Target, an RNase III domain-containing protein from Euryarchaeota: MSLEKFGDSFINFVYSLAKSQILGEYDGVKVPNSCLAEALTLSKIESPRRSDKHKKGDFVEKIVAKSWIDGKITEEECVDIIKSAIMKYDLKERNEERKAIIEGFKDLLNEIKKRC

Starting nanobody: QVQLVESGGGLVQPGGSLRLSCAASGFSYSQWIKAFMGWFRQAPGQGLEAVAAIRGRDGSTYYADSVKGRFTISRDNSKNTLYLQMNSLRAEDTAVYYCAAVAPVSPYSRGKKLYWGQGTLVTVSS

In silico complex, binder last:
Amino acid sequence: MSLEKFGDSFINFVYSLAKSQILGEYDGVKVPNSCLAEALTLSKIESPRRSDKHKKGDFVEKIVAKSWIDGKITEEECVDIIKSAIMKYDLKERNEERKAIIEGFKDLLNEIKKRC
Amino acid sequence: QVQLVESGGGLVQPGGSLRLSCAASGFSYSQWIKAFMGWFRQAPGQGLEAVAAIRGRDGSTYYADSVKGRFTISRDNSKNTLYLQMNSLRAEDTAVYYCAAVAPVSPYSRGKKLYWGQGTLVTVSS
Repeated sequence: MSLEKFGDSFINFVYSLAKSQILGEYDGVKVPNSCLAEALTLSKIESPRRSDKHKKGDFVEKIVAKSWIDGKITEEECVDIIKSAIMKYDLKERNEERKAIIEGFKDLLNEIKKRC
Repeated sequence: QVQLVESGGGLVQPGGSLRLSCAASGFSYSQWIKAFMGWFRQAPGQGLEAVAAIRGRDGSTYYADSVKGRFTISRDNSKNTLYLQMNSLRAEDTAVYYCAAVAPVSPYSRGKKLYWGQGTLVTVSS
């Protein structure tokens, strides 16, 4: 069992909760791996230079899960960071939601780096 | 020593139902109440897929799109048991199902530990 697969569950939970709180209705969402990869590229975290988008997305899942398990960041903090970023967007519009996801996870990754 | 043990798997026809159980032992009350728990599955020749999760503190849940509306995750705190109710089963639900938990290592620590069960096989076939 890999940390990145558990990290996928955690990421989907955090985003879904943040989105649901904004909309006032529960909605579970799978965060696209490509959005995580783009968030990593835009973040202050240095990524492997030649890794593909799939590997970059998996790397994000590992970083977030590791930081949460180690106690460097809480699930409540993750939700708050994501929510602050995504509330500016129309989350019912596909392209707007993609931008929101990318910005939210970029901000989360930057906060994780700051806490290292 | 913390253990997670899954049960309730078996052979079922399409359209049928099963309830999986994950009995937790070795958790203190505070660890169990604070646990973030979930169900994962691995079909033959496939990678591991997250199916459902539940946060112990407030009961908030997540479901994968492929199971939404058909599966229900729940907990029984009096029995330290996590459940997955699976209805309207389909052939593509055939997999080994694993229980997992992330819980604090102590009541006073922000550090957590990840625990996995051994898995229970679900086969959906005519």

The site centers on a target helix that exposes F6, S9 and F13, with W68 and I69 alongside on a second helix. Loops around Y26–G28 and G71–T74 flank this hydrophobic patch, and the acidic E75–E77 lie at its rim. The nanobody covers it with all three CDRs and part of its framework. Numbering is sequential along each chain and follows no antibody scheme. All structures and binding effects here are predicted, not measured.

## Variant 1: Y62R

Y62R, in CDR2, is computed to be strongly unfavorable relative to the starting sequence, which remains the working design. The tyrosine lies against target N12, F13 and G28, between helix and loop. The arginine variant cannot be placed reliably, so its contacts are unknown, but a flexible, charged chain is probably a poor substitute for a ring beside F13.

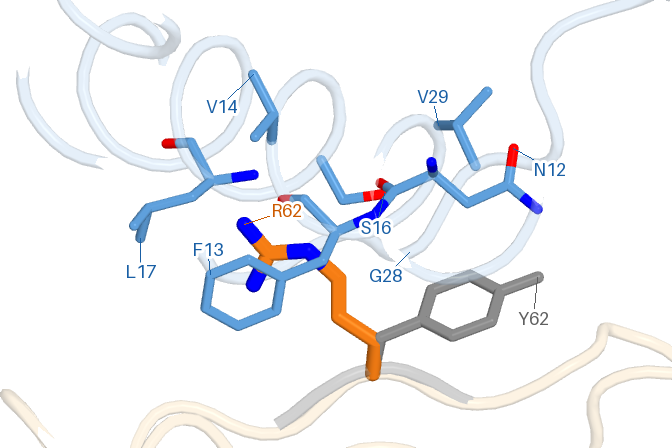
Y62R laid onto the earlier pose near target N12, F13 and G28, with the old side chain gray, the new one orange and target residues blue. Here and below, any dashes link polar atoms that lie close in one sampled model; some don't hold up in repeat predictions, and the text doesn't count them.

## Variant 2: L114T

In CDR3, L114T is also predicted to be strongly unfavorable and is dropped. The leucine is one of several binder side chains surrounding target F6. Threonine yields no dependable model of the complex; being shorter and partly polar, it presumably leaves that ring less well covered.

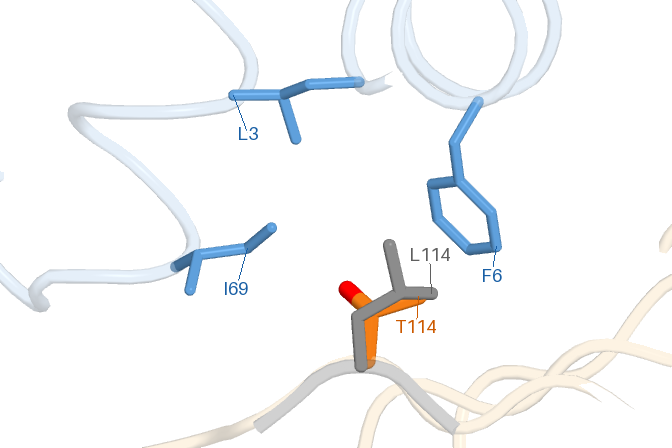
L114T superimposed on the earlier pose, with target L3, F6 and I69.

## Variant 3: K112F

The CDR3 replacement K112F comes out as strongly unfavorable in the calculation. The lysine rests on target W68 and I69, donates a hydrogen bond to the W68 backbone, and pairs its own backbone with that of I69. With phenylalanine the binding mode is uncertain. A rigid ring may not fit where a slender chain runs along the helix end, and lysine stays.

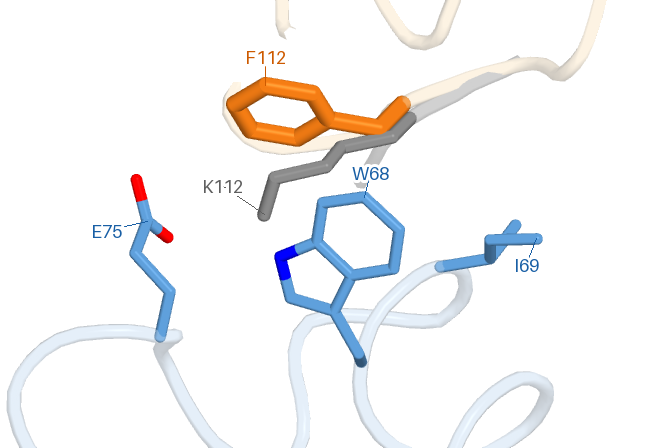
K112F laid onto the earlier pose beside target W68, I69 and E75.

## Variant 4: F36I

F36I, in CDR1, is computed to be unfavorable and is not kept. The phenylalanine sits amid target F6, F13 and W68, in the aromatic center of the site. Isoleucine preserves hydrophobicity but gives no trustworthy pose, which suggests that a short, branched side chain cannot bridge these rings.

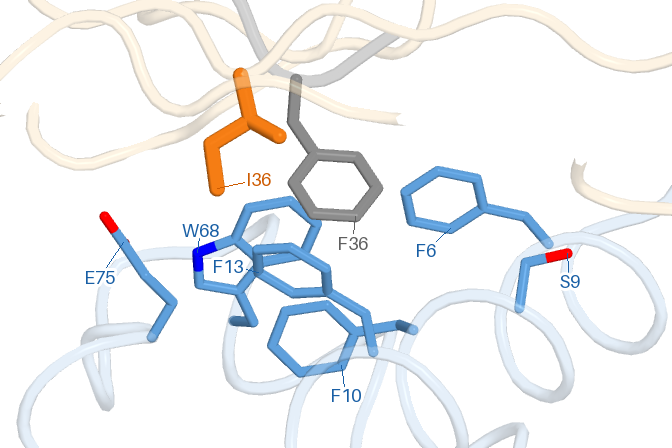
F36I among target F6, F10, F13 and W68.

## Variant 5: K112W

The prediction for K112W is strongly unfavorable, leaving the working design unchanged. The complex is too uncertain to show whether any of lysine's contacts with target W68 and I69 survive. As with phenylalanine, aromatic bulk might disturb the close approach of the two backbones.

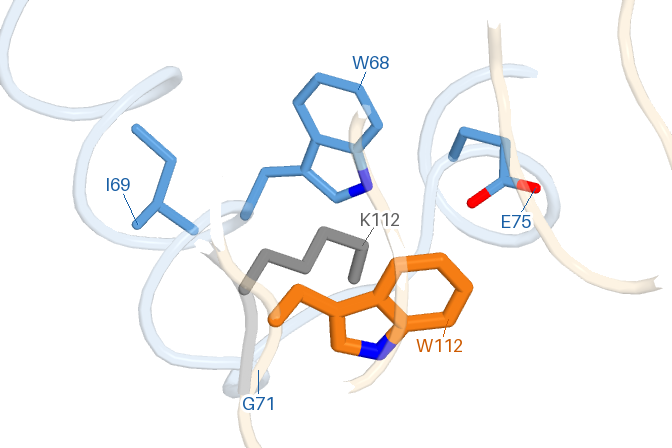
K112W with target W68, I69, G71 and E75.

## Variant 6: Q31G

Q31G is computed to be neutral and is not carried forward. Neither glutamine nor glycine at this CDR1 position makes a lasting contact with the target, which probably explains why removing the side chain matters so little.

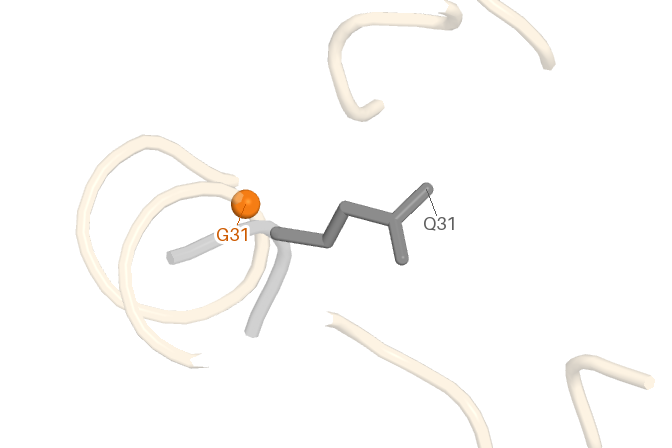
Q31G, with no target residue close enough to draw.

## Variant 7: F36L

F36L has an unfavorable computed effect, so phenylalanine remains. Its packing against target F6, F13 and W68 again gives way to an ill-defined complex. Leucine branches farther from the backbone than isoleucine does, so their shared shortcoming seems to be the missing ring, with its reach and flat face.

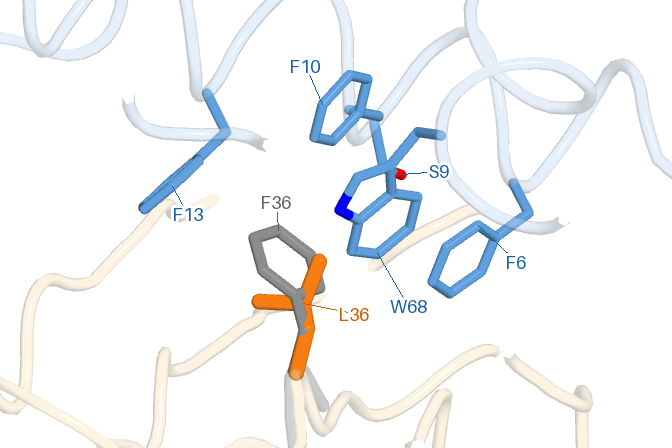
F36L facing target F6, F10, F13 and W68.

## Variant 8: K112M

K112M is predicted to be strongly unfavorable and is set aside. Methionine resembles the aliphatic stem that lysine lays on target W68 and I69, yet no reliable arrangement emerges. Bulk alone therefore cannot account for the results here. All three replacements remove a positive charge, which may matter near the target's acidic rim and the exposed carbonyls at the helix end.

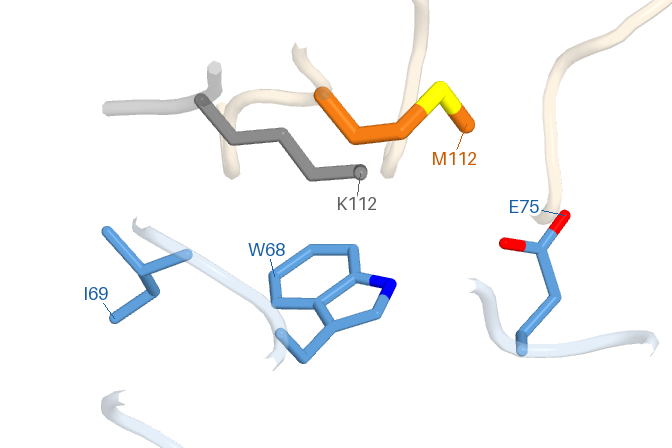
K112M beside target W68, I69 and E75.

## Variant 9: F36M

With F36M the computed change is strongly unfavorable, and the working design stands. Methionine is long enough in principle to reach toward target F6, F13 and W68, but the variant has no well-defined position on the target. A flexible chain apparently cannot reproduce phenylalanine's ring-to-ring packing.

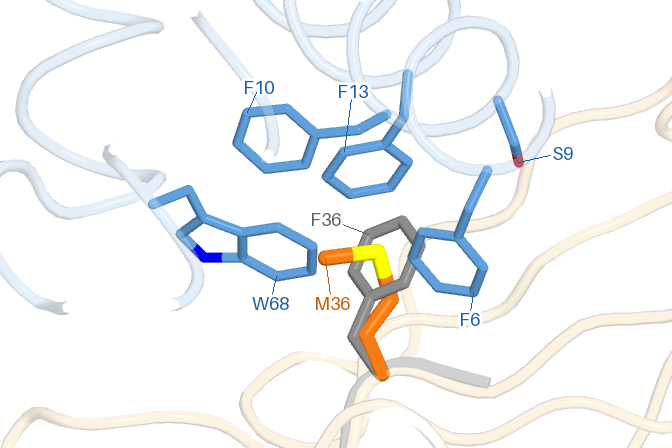
F36M overlaid on the earlier pose, with target F6, F10, F13 and W68.

## Variant 10: S28T

S28T leaves the prediction essentially unchanged, and serine is retained. This CDR1 residue has no persistent partner on the target before or after, so the added methyl group likely has nothing to act on.

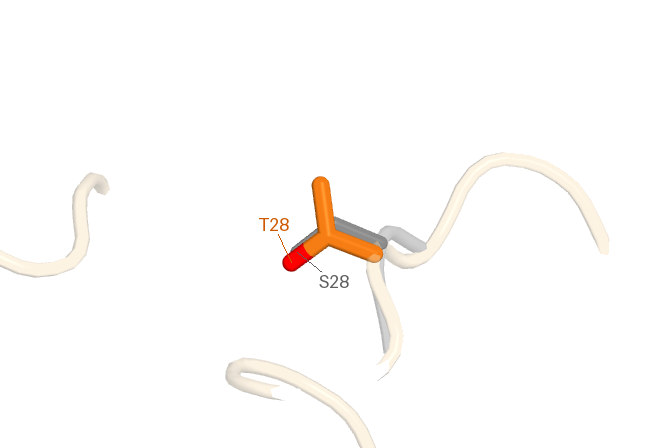
S28T, with no target residue within drawing range.

## Variant 11: G111Y

G111Y, in CDR3, is computed to be unfavorable and is not adopted. The glycine only grazes target I69 and D70, and the tyrosine variant cannot be positioned with confidence. A large, neutral ring may be a poor match for this polar edge, although the contacts do not settle the cause.

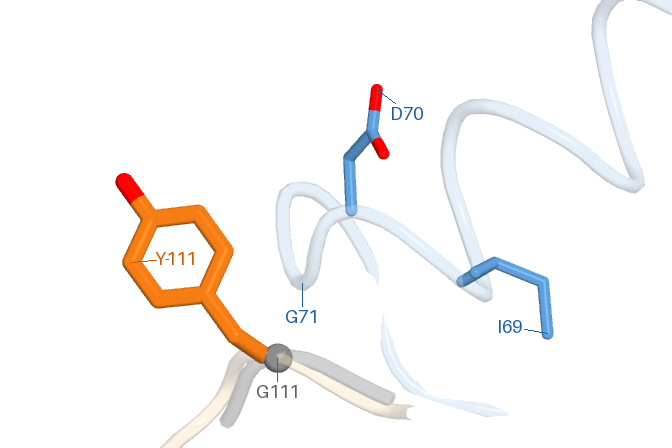
G111Y next to target I69, D70 and G71.

## Variant 12: R55S

The computed effect of R55S, in CDR2, is neutral, and arginine stays. It packs against target F13 and E75, which serine hardly reaches. Hydrogen bonds from binder K68 to the target G28 backbone and from binder K112 to the target W68 backbone also disappear. These losses carry no clear cost, suggesting that none of the interactions is decisive.

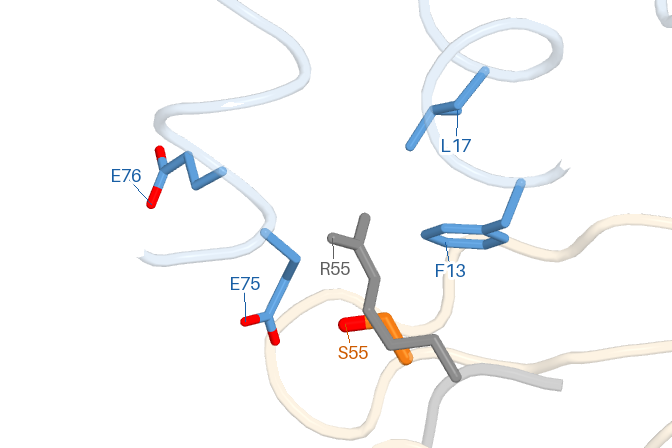
R55S with target F13, L17, E75 and E76.

## Variant 13: Y62L

Y62L is modelled as strongly unfavorable and is discarded. No credible pose replaces the one in which tyrosine meets target N12, F13 and G28. Since neither a charged nor an aliphatic side chain substitutes, the position seems to need the ring, its hydroxyl, or both.

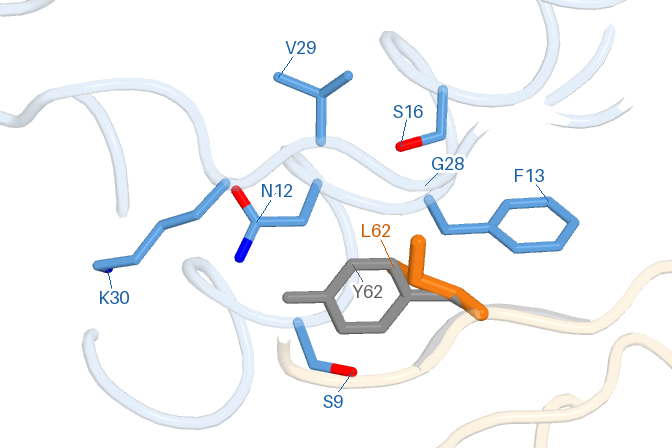
Y62L laid onto the earlier pose near target N12, F13 and G28.

## Variant 14: G111R

G111R is computed to be favorable and enters the working design. Like glycine, arginine only brushes target I69 and D70, now along with G71; elsewhere, binder K68 gains packing against target G28. Such light contacts explain little by themselves. Attraction to target D70 and the acidic rim is a plausible reason, and would account for the different result with tyrosine.

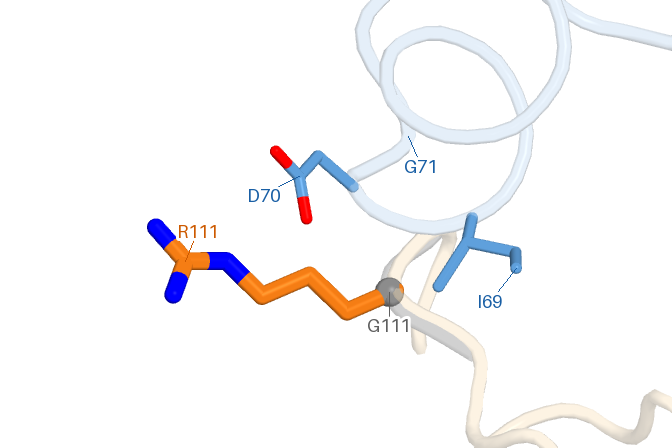
G111R next to target I69, D70 and G71.

## Variant 15: S60F

Added to G111R, the CDR2 replacement S60F is predicted to be favorable and is kept. Serine touches target F13 and L17, whereas phenylalanine also extends over S16, S20 and Y26. The neighboring binder T61 gains a backbone hydrogen bond to target Y26. The benefit probably comes from covering more of the helix face. The hydrogen bond from binder K112 to target W68 is lost, again suggesting that lysine's value lies beyond that bond.

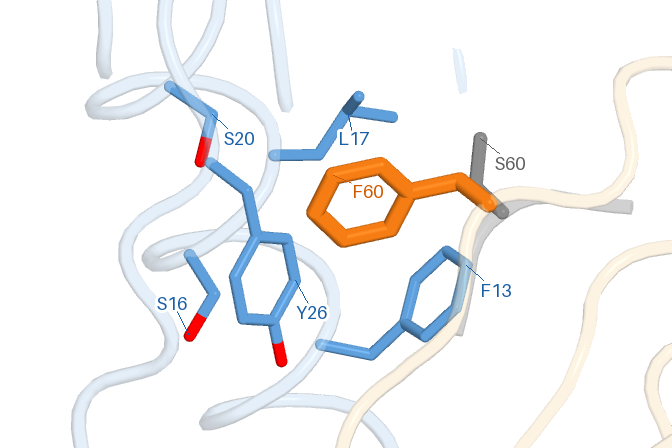
S60F with target F13, S16, L17, S20 and Y26.

## Variant 16: F36R

On the S60F/G111R background, F36R is computed to be strongly unfavorable and is rejected. In the working design, the phenylalanine contacts target F10 as well as F6, F13 and W68. Arginine leaves the complex unresolved. Like the other replacements here it removes the ring, and it would presumably also bury a charge among hydrophobic residues.

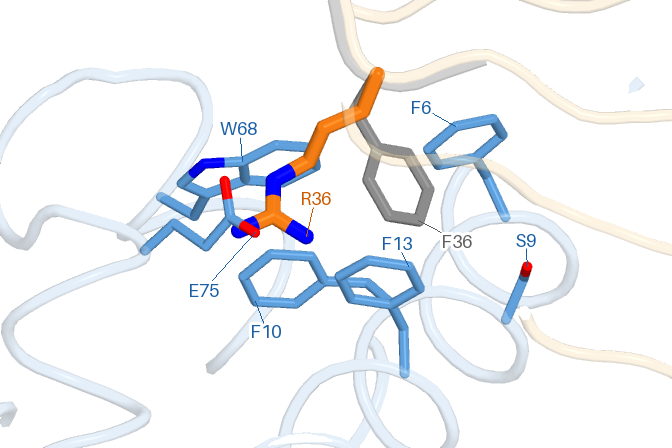
F36R superimposed on the earlier pose among target F6, F10, F13 and W68.

## Variant 17: V102A

V102A, in CDR3, gives a favorable prediction and joins the working design. Valine contacts target F6, W68 and I69; alanine keeps the two aromatics and gives up I69. Binder L114 now reaches I69, while binder R110 and R111 settle against target T74 and D70, respectively. The smaller side chain may let the whole loop seat more closely.

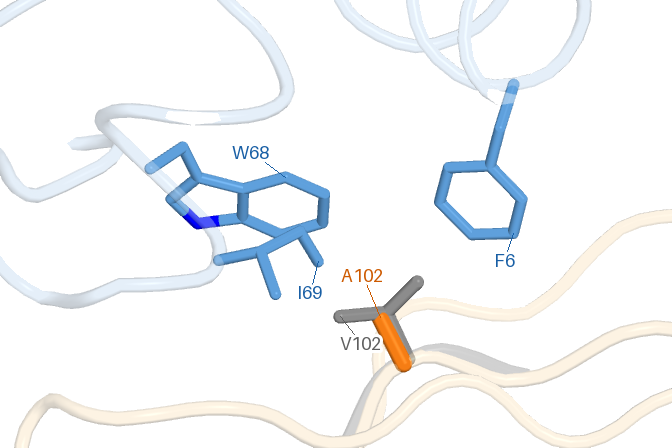
V102A beside target F6, W68 and I69.

## The resulting design

The best design overall carries S60F/V102A/G111R: QVQLVESGGGLVQPGGSLRLSCAASGFSYSQWIKAFMGWFRQAPGQGLEAVAAIRGRDGFTYYADSVKGRFTISRDNSKNTLYLQMNSLRAEDTAVYYCAAAAPVSPYSRRKKLYWGQGTLVTVSS

It is computed to be far more favorable than the starting nanobody, although its interface is predicted with only moderate confidence.

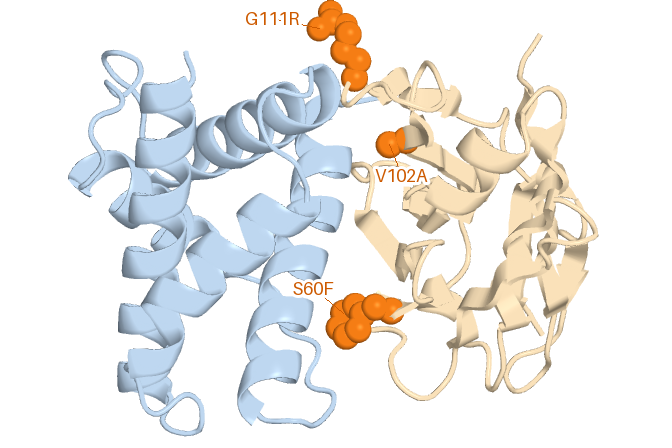
The final complex, with the target pale blue, the binder pale orange and the side chains that differ from the start as orange spheres.

## What this target wants

The predictions favor aromatic side chains over the target's central helix. Binder F36 sits among target F6, F10, F13 and W68; binder Y62 lies on F13 and hydrogen-bonds to N12; and binder F60 extends the coverage to S16, S20 and Y26. Around target F6, they favor leucine over threonine at binder position 114 and alanine over valine at 102. Framework F40 and W116 also contact that ring, though neither is varied.

At the acidic rim, the predictions favor positive side chains: binder K112 along target W68 and I69, and binder R111 beside target D70. The final model also has salt bridges from binder R57 to target E76 and from binder R110 to target E77, although R110 lies near the like charge of target R115 and neither bridge is tested.

The replacements to avoid, by these predictions, are aliphatic or positively charged residues at binder positions 36 and 62, uncharged hydrophobic residues at 112, threonine at 114 and tyrosine at 111. Those tried at 28, 31 and 55 make little computed difference.